# Redesigning a nanobody against an ABM domain-containing protein

Target, an ABM domain-containing protein from Methanosarcinaceae: MTIRVVAKNQVKPEKVQEFMGLCKNLVEETLKEEGCIEYGVYQELENPEALTMLEEWKDESSLDEHLKSNHFREIFPLLSECLEKETEISICRKKL

Starting nanobody, numbered sequentially like the target: EVQLVESGGGLVQAGGSLRLSCVASGITFSDRESAWYRQPPGNERDWVATIGRDGPDEADSVKGRFTVSRDNAKNTLYLQMNSLEPEDTATYYCWDYLGTIWGQGTLVTVSS

This is the structural model for those sequences.
Amino acid sequence: MTIRVVAKNQVKPEKVQEFMGLCKNLVEETLKEEGCIEYGVYQELENPEALTMLEEWKDESSLDEHLKSNHFREIFPLLSECLEKETEISICRKKL
Amino acid sequence: EVQLVESGGGLVQAGGSLRLSCVASGITFSDRESAWYRQPPGNERDWVATIGRDGPDEADSVKGRFTVSRDNAKNTLYLQMNSLEPEDTATYYCWDYLGTIWGQGTLVTVSS
């Protein structure tokens, strides 16, 4: 059963371009991971500062390997500095 | 609100030991990734050690000297630092994947 991750970010308005640049690098490296089915960044149509990571992983072990990756460990601290508040993360199993 | 509070830093002589603590409130540490990072003076924040579902992992520069652990009953992440070197001088921050915030950090200064 695959794992879906929805990570909602509220980015500081002046940091949106920086956040997107960092995300581009994170996405490029993450898509190379064997267990990564989907990894992308989506901007809300009505709230340009609201940026959501939509991820899908083969299994929980694949998500664990992602969190241990160099690209996550190096880029995440920089992403976190761009935020207005903590990321809202939902980790779900696909049921239907 | 979710809050992570680091403590246990201080001034220590080279070769000494310190134990850092990070207490979470507003959330419990999950069985997913929790980590320590450090920011040396004038440098970027670097990964130090992580504990996750399959146990601990440490950066090569601290492997064998630092040990990360998690006490779920106390909702606390620990970093045991042994054989400290001047290069370990930094502000230490804890992090949890689900908490995704930084605290103020705790300063560790290692004198020669």

Every structure and every verdict on binding here comes from computation, not from experiment.

## CDR1, CDR2 and the target's acidic helix

Trial 1, E33L+R53F+L98I+G99S, ranks about the same as the starting design, which is kept. In the binder's CDR1, L33 still rests on target L67 and no longer puts a negative charge near target D64. In CDR2, however, F53 gives up the arginine's salt bridges to target E60 and D64, while I98 and S99 in CDR3 only graze the target. Gains and losses may cancel.

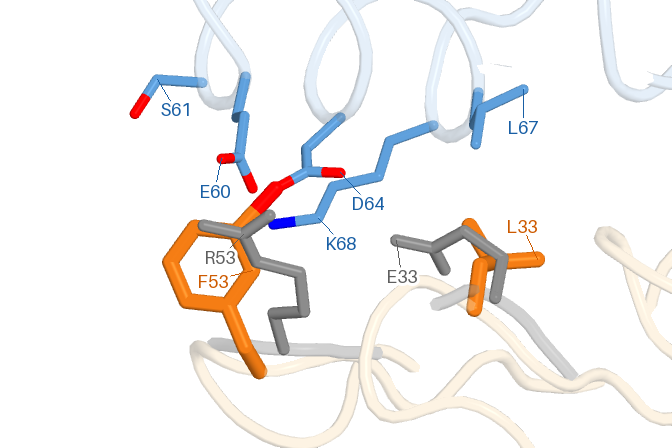
E33L and R53F near target E60, D64 and L67, with old side chains gray, new ones orange and target residues blue. In every panel, a dashed line is a polar contact in that particular model; the description keeps to bonds found in a majority of the models.

In trial 2, T50E+R53T+W95L+L98W ranks worse. Binder E50 gains a salt bridge to target R73, but T53 loses those to E60 and D64, and L95 keeps target F76 while letting go of F72. The bulky W98 settles on target L63 and I91, and its neighbor Y97 loses I89 and I91, which suggests competition for the same hydrophobic surface.

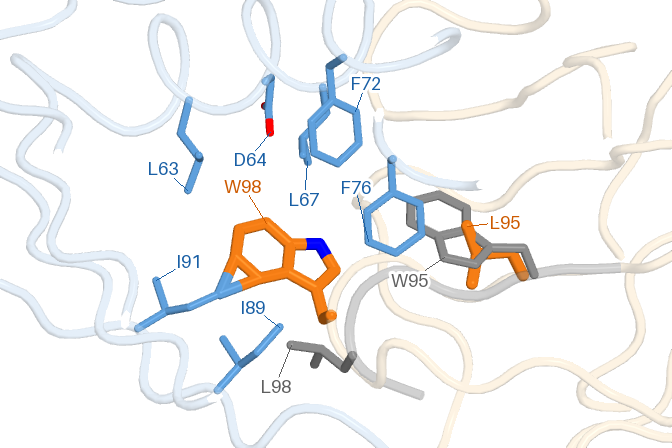
L98W and W95L with target L63, F72, F76, I89 and I91.

R32N alone, trial 3, also ranks worse. The binder's R32 in CDR1 does two jobs: it pairs with E60 and D64 on a target helix, and it lies against I91 on a target strand. Asparagine, short and neutral, only brushes D64.

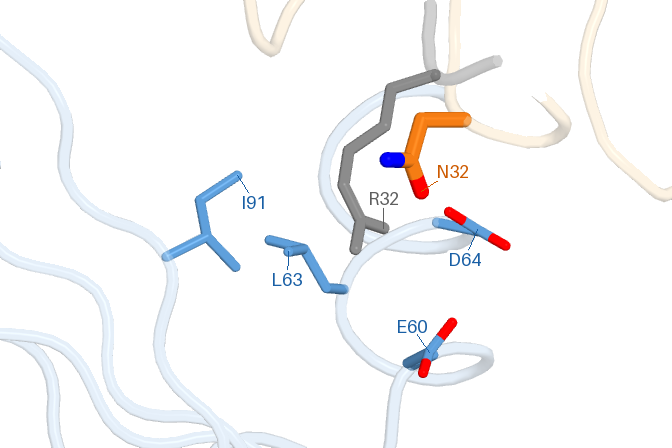
R32N beside target E60, L63, D64 and I91.

Trial 4 combines T50W+R53N+D54E+Y97V and ranks far worse. Binder W50 finds target L67, F72 and R73, and E54 preserves the salt bridge to K68. Yet N53 makes no lasting contact, and V97 retains L67 but falls short of the strand residues I89 and I91 that the tyrosine covered. Either loss could contribute.

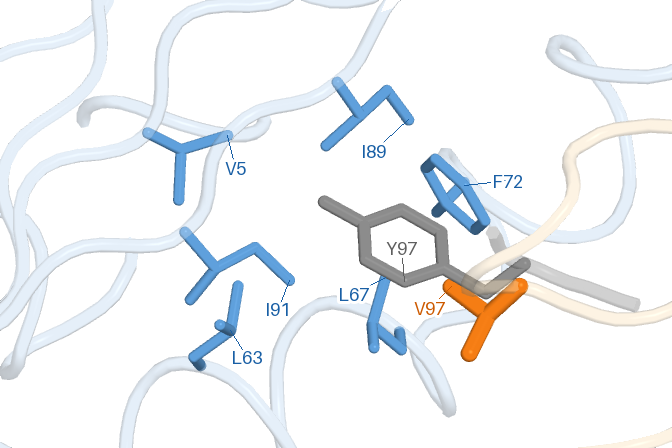
Y97V among target L67, F72, I89 and I91.

With R32D, trial 5, the design ranks worse. Aspartate loses the arginine's salt bridges and its contact with target I91. A short, negative side chain is probably a poor partner for the target's acidic E60 and D64.

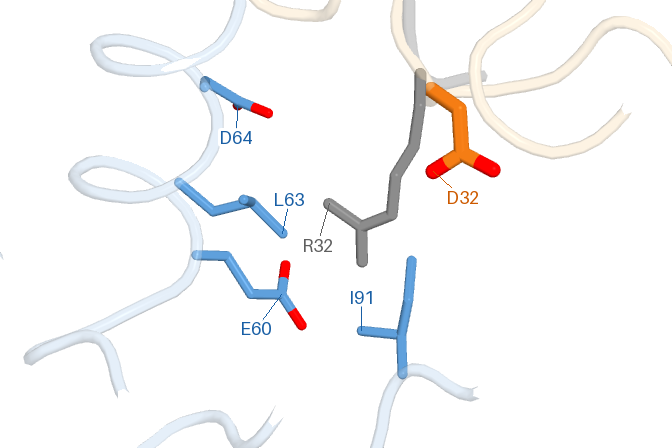
R32D facing target E60, D64 and I91.

Trial 6, E33A, ranks better and becomes the best design so far. The binder's glutamate touched target L67 but held its charge close to D64. Alanine keeps the contact without the charge, so relief of repulsion is the likely explanation.

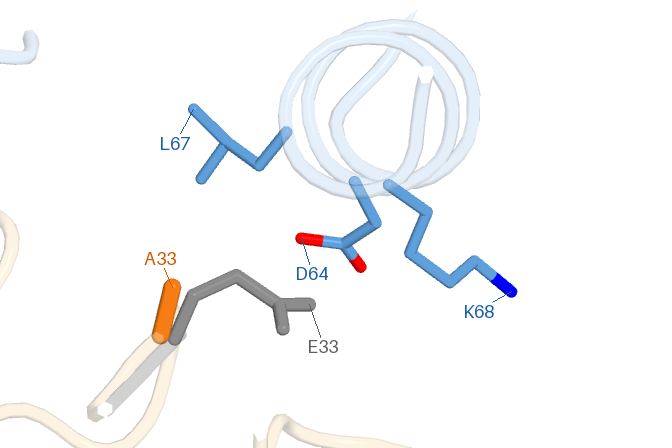
E33A next to target D64, L67 and K68.

R32T, made on this new background in trial 7, ranks worse. The arginine here reaches target L63 as well as E60, D64 and I91, and threonine holds none of them. Binder Y97 and L98 also slip off target F72 and I89, respectively. As with asparagine and aspartate, the side chain seems too short.

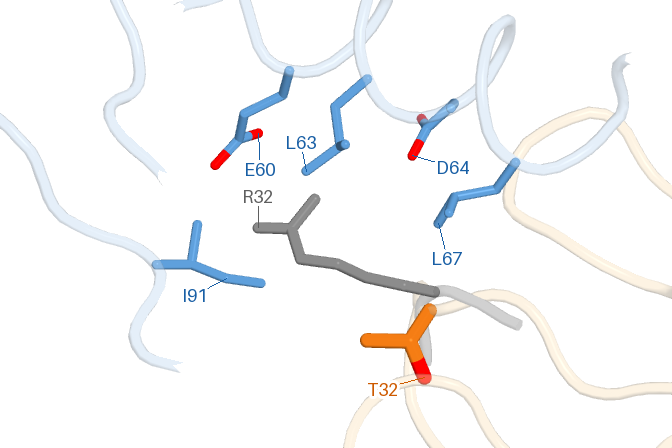
R32T with target E60, L63, D64 and I91.

For trial 8, R32Y+A33Y+D54R+L98D, the design ranks far worse, and no reliable binding arrangement is predicted. The mutations replace binder residues that paired with target E60, D64 and K68 and lay against L67 and I89. With no trustworthy structure, the result cannot be pinned on any one of them.

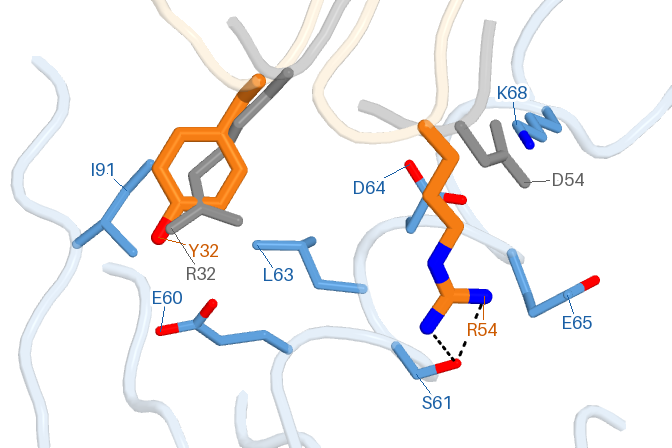
R32Y and D54R near target E60, D64, E65 and K68.

Trial 9, R32K, leaves the ranking essentially unchanged, so the arginine stays. Lysine keeps the salt bridge to target E60 and the contact with I91, though not those with D64 and L63. A long side chain that spans helix and strand appears sufficient.

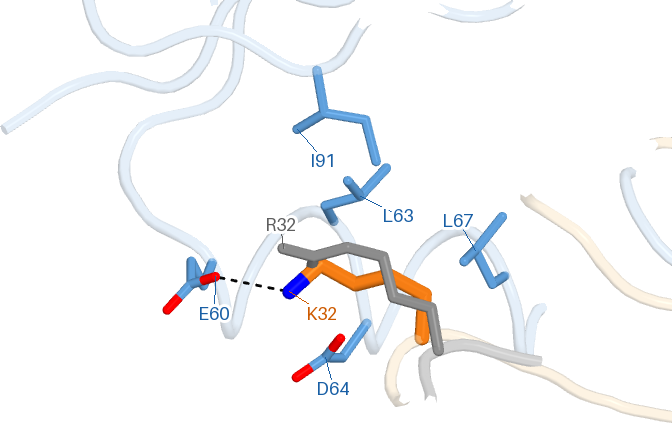
R32K beside target E60, D64 and I91.

## The hydrophobic surface between helix and strand

Y97H in trial 10 ranks about level with the best design so far and is not adopted. The CDR3 tyrosine lies against target L67, F72, I89 and I91, whereas histidine keeps only L67. Binder T100 gains a hydrogen bond to target T87, but the contacts do not readily explain why losing so much packing costs so little.

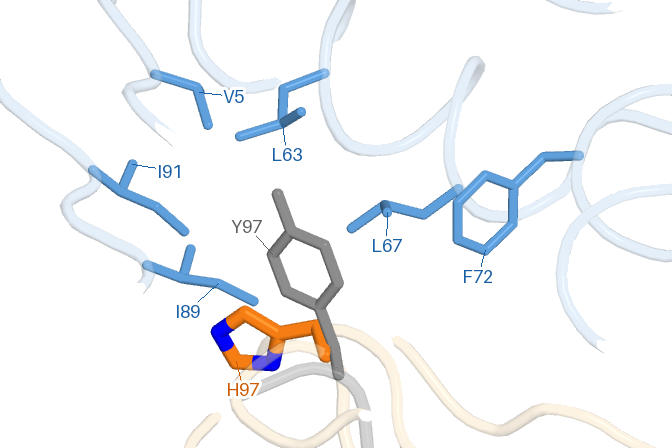
Y97H among target L67, F72, I89 and I91.

Trial 11 makes R32Y by itself, which ranks better and is carried forward. Tyrosine trades the salt bridges for a hydrogen bond to target E60 and keeps the packing against L63 and I91. In CDR2, binder R53 and D54 also exchange some salt bridges for hydrogen bonds.

Position 32 therefore seems to need reach and a nonpolar surface more than a positive charge. The same mutation was part of trial 8, showing how a group can conceal a useful member.

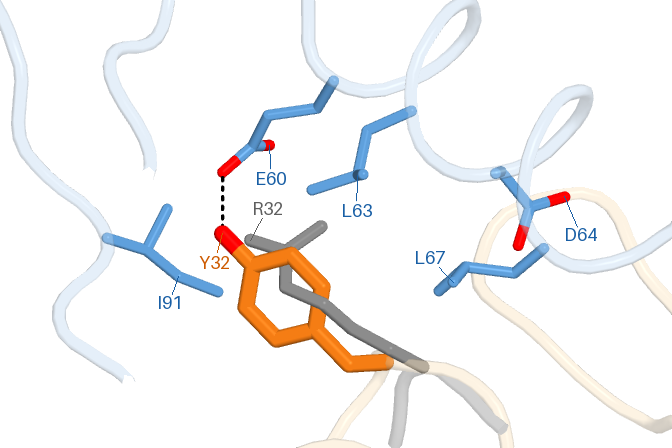
R32Y with target E60, L63, D64 and I91.

## The CDR2 and CDR3 edges

F29L+G52D+G99A+T100S, trial 12, ranks about the same and is set aside. Binder D52 gains a salt bridge to target K68 but brings a negative charge near D64, possibly an even trade. S100 stays against target T87 and I89 without the threonine's hydrogen bond to the T87 backbone. A99 only skims the target, and position 29 remains out of contact.

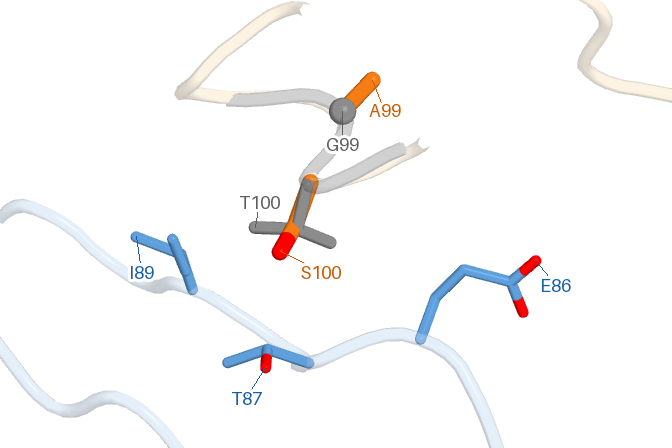
T100S and G99A near target E86, T87 and I89.

In trial 13, F29L+A33Q+G52L+D54R ranks far worse. Binder Q33 hydrogen-bonds to the backbone of target L67, and L52 meets K68. R54 pairs with target E65, but sits near the positive K68 and gives up the hydrogen bonds to S61 and D64. Binder Y32 also loses its bond to E60. Both designs containing D54R fare badly, although neither isolates it.

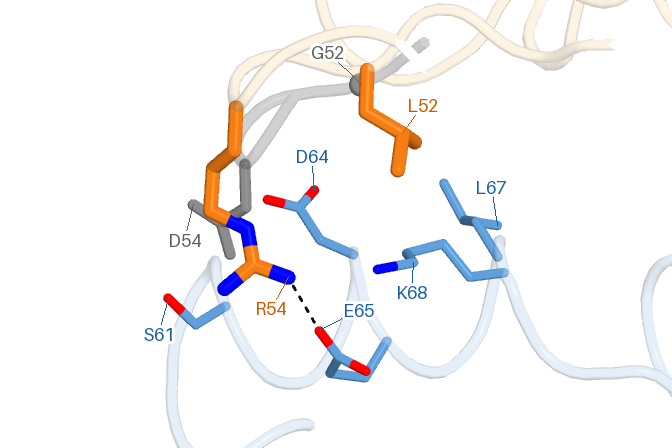
D54R and G52L with target S61, D64, E65 and K68.

Trial 14, D54S+L98E+G99A+T100N, ranks better, and all its mutations enter the best design so far. Binder S54 hydrogen-bonds to target D64 and K68 without the aspartate's repulsion from D64.

In CDR3, N100 leaves target T87 and I89 for a helix, hydrogen-bonding to the backbone of F76 and to S80. A99 takes over at T87 with a bond between backbones, while E98 makes only glancing contact. Charge relief and the reseated loop are both plausible causes, and the trial cannot separate them.

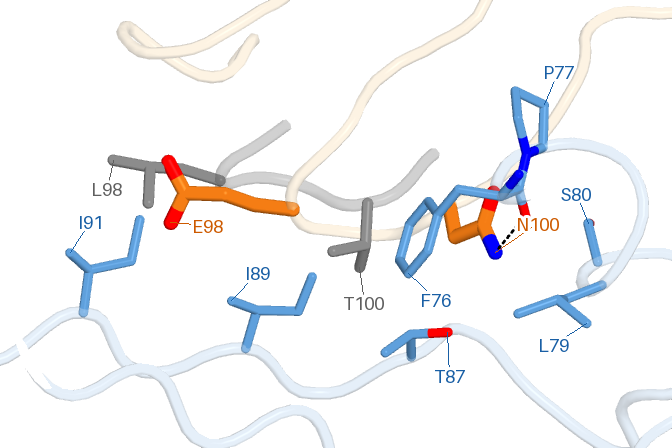
T100N and L98E near target F76, S80, T87, I89 and I91.

## Position 97 and its surroundings

Y97W, trial 15, ranks far worse. The larger ring adds target V5, L63 and I91 to L67, F72 and I89, but loses F76. Meanwhile binder N100 loses its hydrogen bonds to F76 and S80. In this background, fitting tryptophan may pull CDR3 off its anchor, so broader packing need not mean stronger predicted binding.

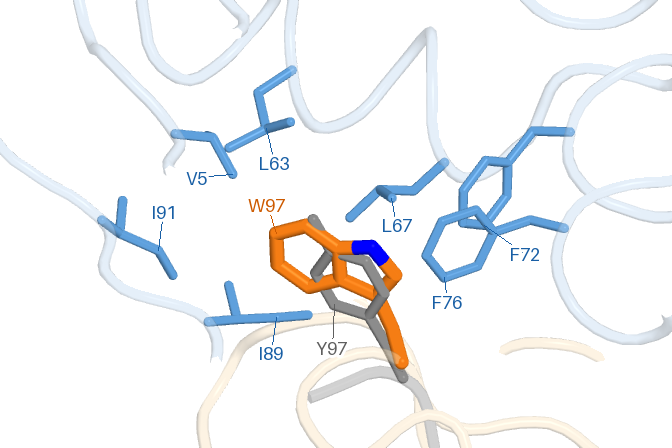
Y97W among target V5, L63, L67, F72, F76, I89 and I91.

Trial 16, R53P+W95F+Y97D+N100D, ranks far worse too, with no dependable model of the complex. Proline cannot form binder R53's salt bridge to target E60, and phenylalanine shrinks the ring that covered F72, F76 and P77. The aspartates would bring charge to a largely hydrophobic surface, which is probably costly.

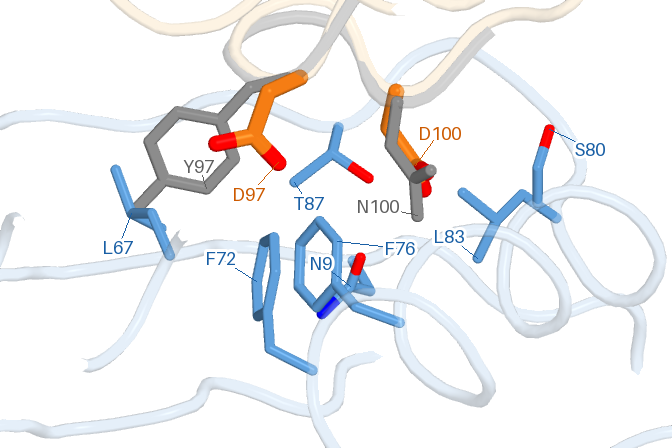
Y97D and N100D overlaid on the earlier design's pose, near target L67, F72, F76 and S80.

With Y32L+S54G+D57T+Y97G in trial 17, the design ranks far worse and its placement on the target is uncertain. The glycines remove the binder side chains that bonded to target D64 and K68 and covered L67, F72, F76 and I89. Threonine cannot replace D57's salt bridge to target R73, and position 32 loses its ring. The combined loss is presumably too great.

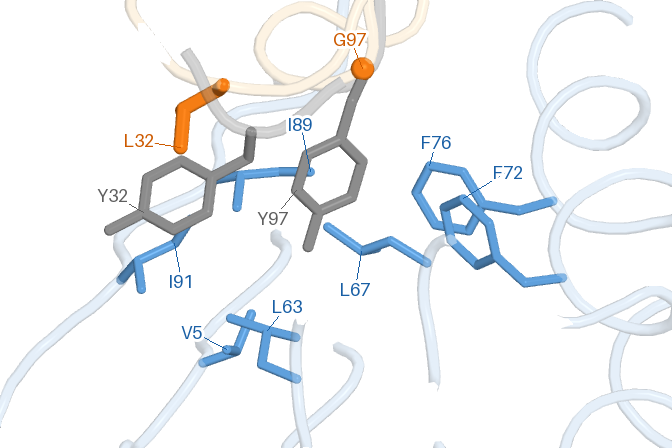
Y97G and Y32L superimposed on the earlier design's pose, with target L63, L67, F76, I89 and I91.

Y32K+R53G+Y97Q+I101L, trial 18, likewise ranks far worse and yields no convincing complex. Lysine was tolerated at binder position 32 earlier, but here it comes with the loss of R53's bridge to target E60, a polar glutamine at 97 and a reshaped side chain beside target E86. Their separate effects are unknown.

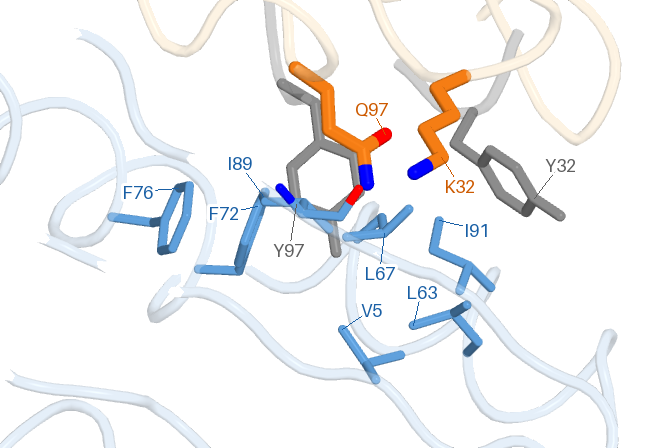
Y97Q and Y32K placed on the earlier design's pose, near target L63, L67, F72, I89 and I91.

Trial 19, S34A+G52L+E58Y+Y97W, ranks better and is adopted. Binder W97 now covers target V5, L63, L67, F72, I89 and I91 while also holding F76, and N100 keeps its hydrogen bonds. L52 adds packing on target L67 and K68, and E98 settles against I89 and I91. Neither A34 nor Y58 makes lasting contact with the target.

Since Y97W alone ranked far worse, its companions evidently matter, perhaps by adjusting how the loops sit. Which of them is responsible remains open.

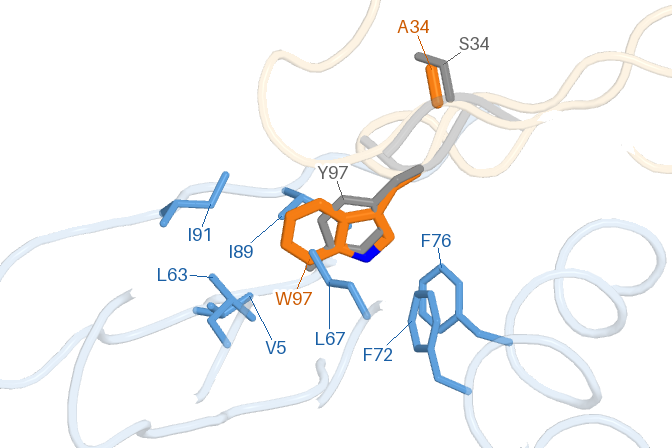
Y97W and S34A with target V5, L63, L67, F72, F76, I89 and I91.

## What the target wants from a binder

The design from trial 19 is the best overall. It ranks far better than the start, and its interface is predicted with confidence.

Its sequence: EVQLVESGGGLVQAGGSLRLSCVASGITFSDYAAAWYRQPPGNERDWVATILRSGPDYADSVKGRFTVSRDNAKNTLYLQMNSLEPEDTATYYCWDWEANIWGQGTLVTVSS

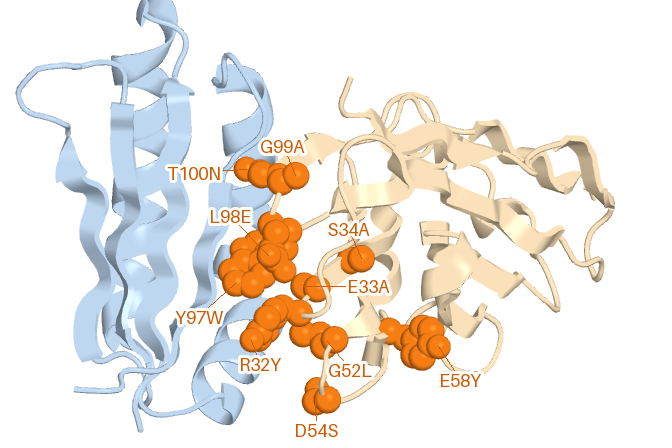
The whole final complex, with the target pale blue, the binder pale orange and side chains that differ from the start as orange spheres.

The predictions favor aromatic side chains across the target's hydrophobic surface. Binder Y32 covers target L63 and I91, W95 covers F72, F76 and P77, and position 97 bridges helices and strands. Arginine and lysine are workable at 32, though tyrosine ranks better. Tryptophan at 97 is favored only alongside A34, L52 and Y58, in a model where CDR3 keeps its hydrogen bonds.

Around this core, the models favor matched polar groups. Binder R53 pairs with target E60, D57 pairs with R73, and the small, neutral S54 bonds to D64. Binder A99 and N100 fasten CDR3 to target T87, F76 and S80, while framework residues Y37, W47 and W102 hold the helix at R73 and P77. Most of these roles are inferred from contacts or grouped mutations.

The predictions disfavor short polar side chains at binder position 32 and a negative charge at 33, near target D64, where alanine does better. They also warrant caution with arginine at 54 and with combinations that strip the ring from 97 along with other contacts.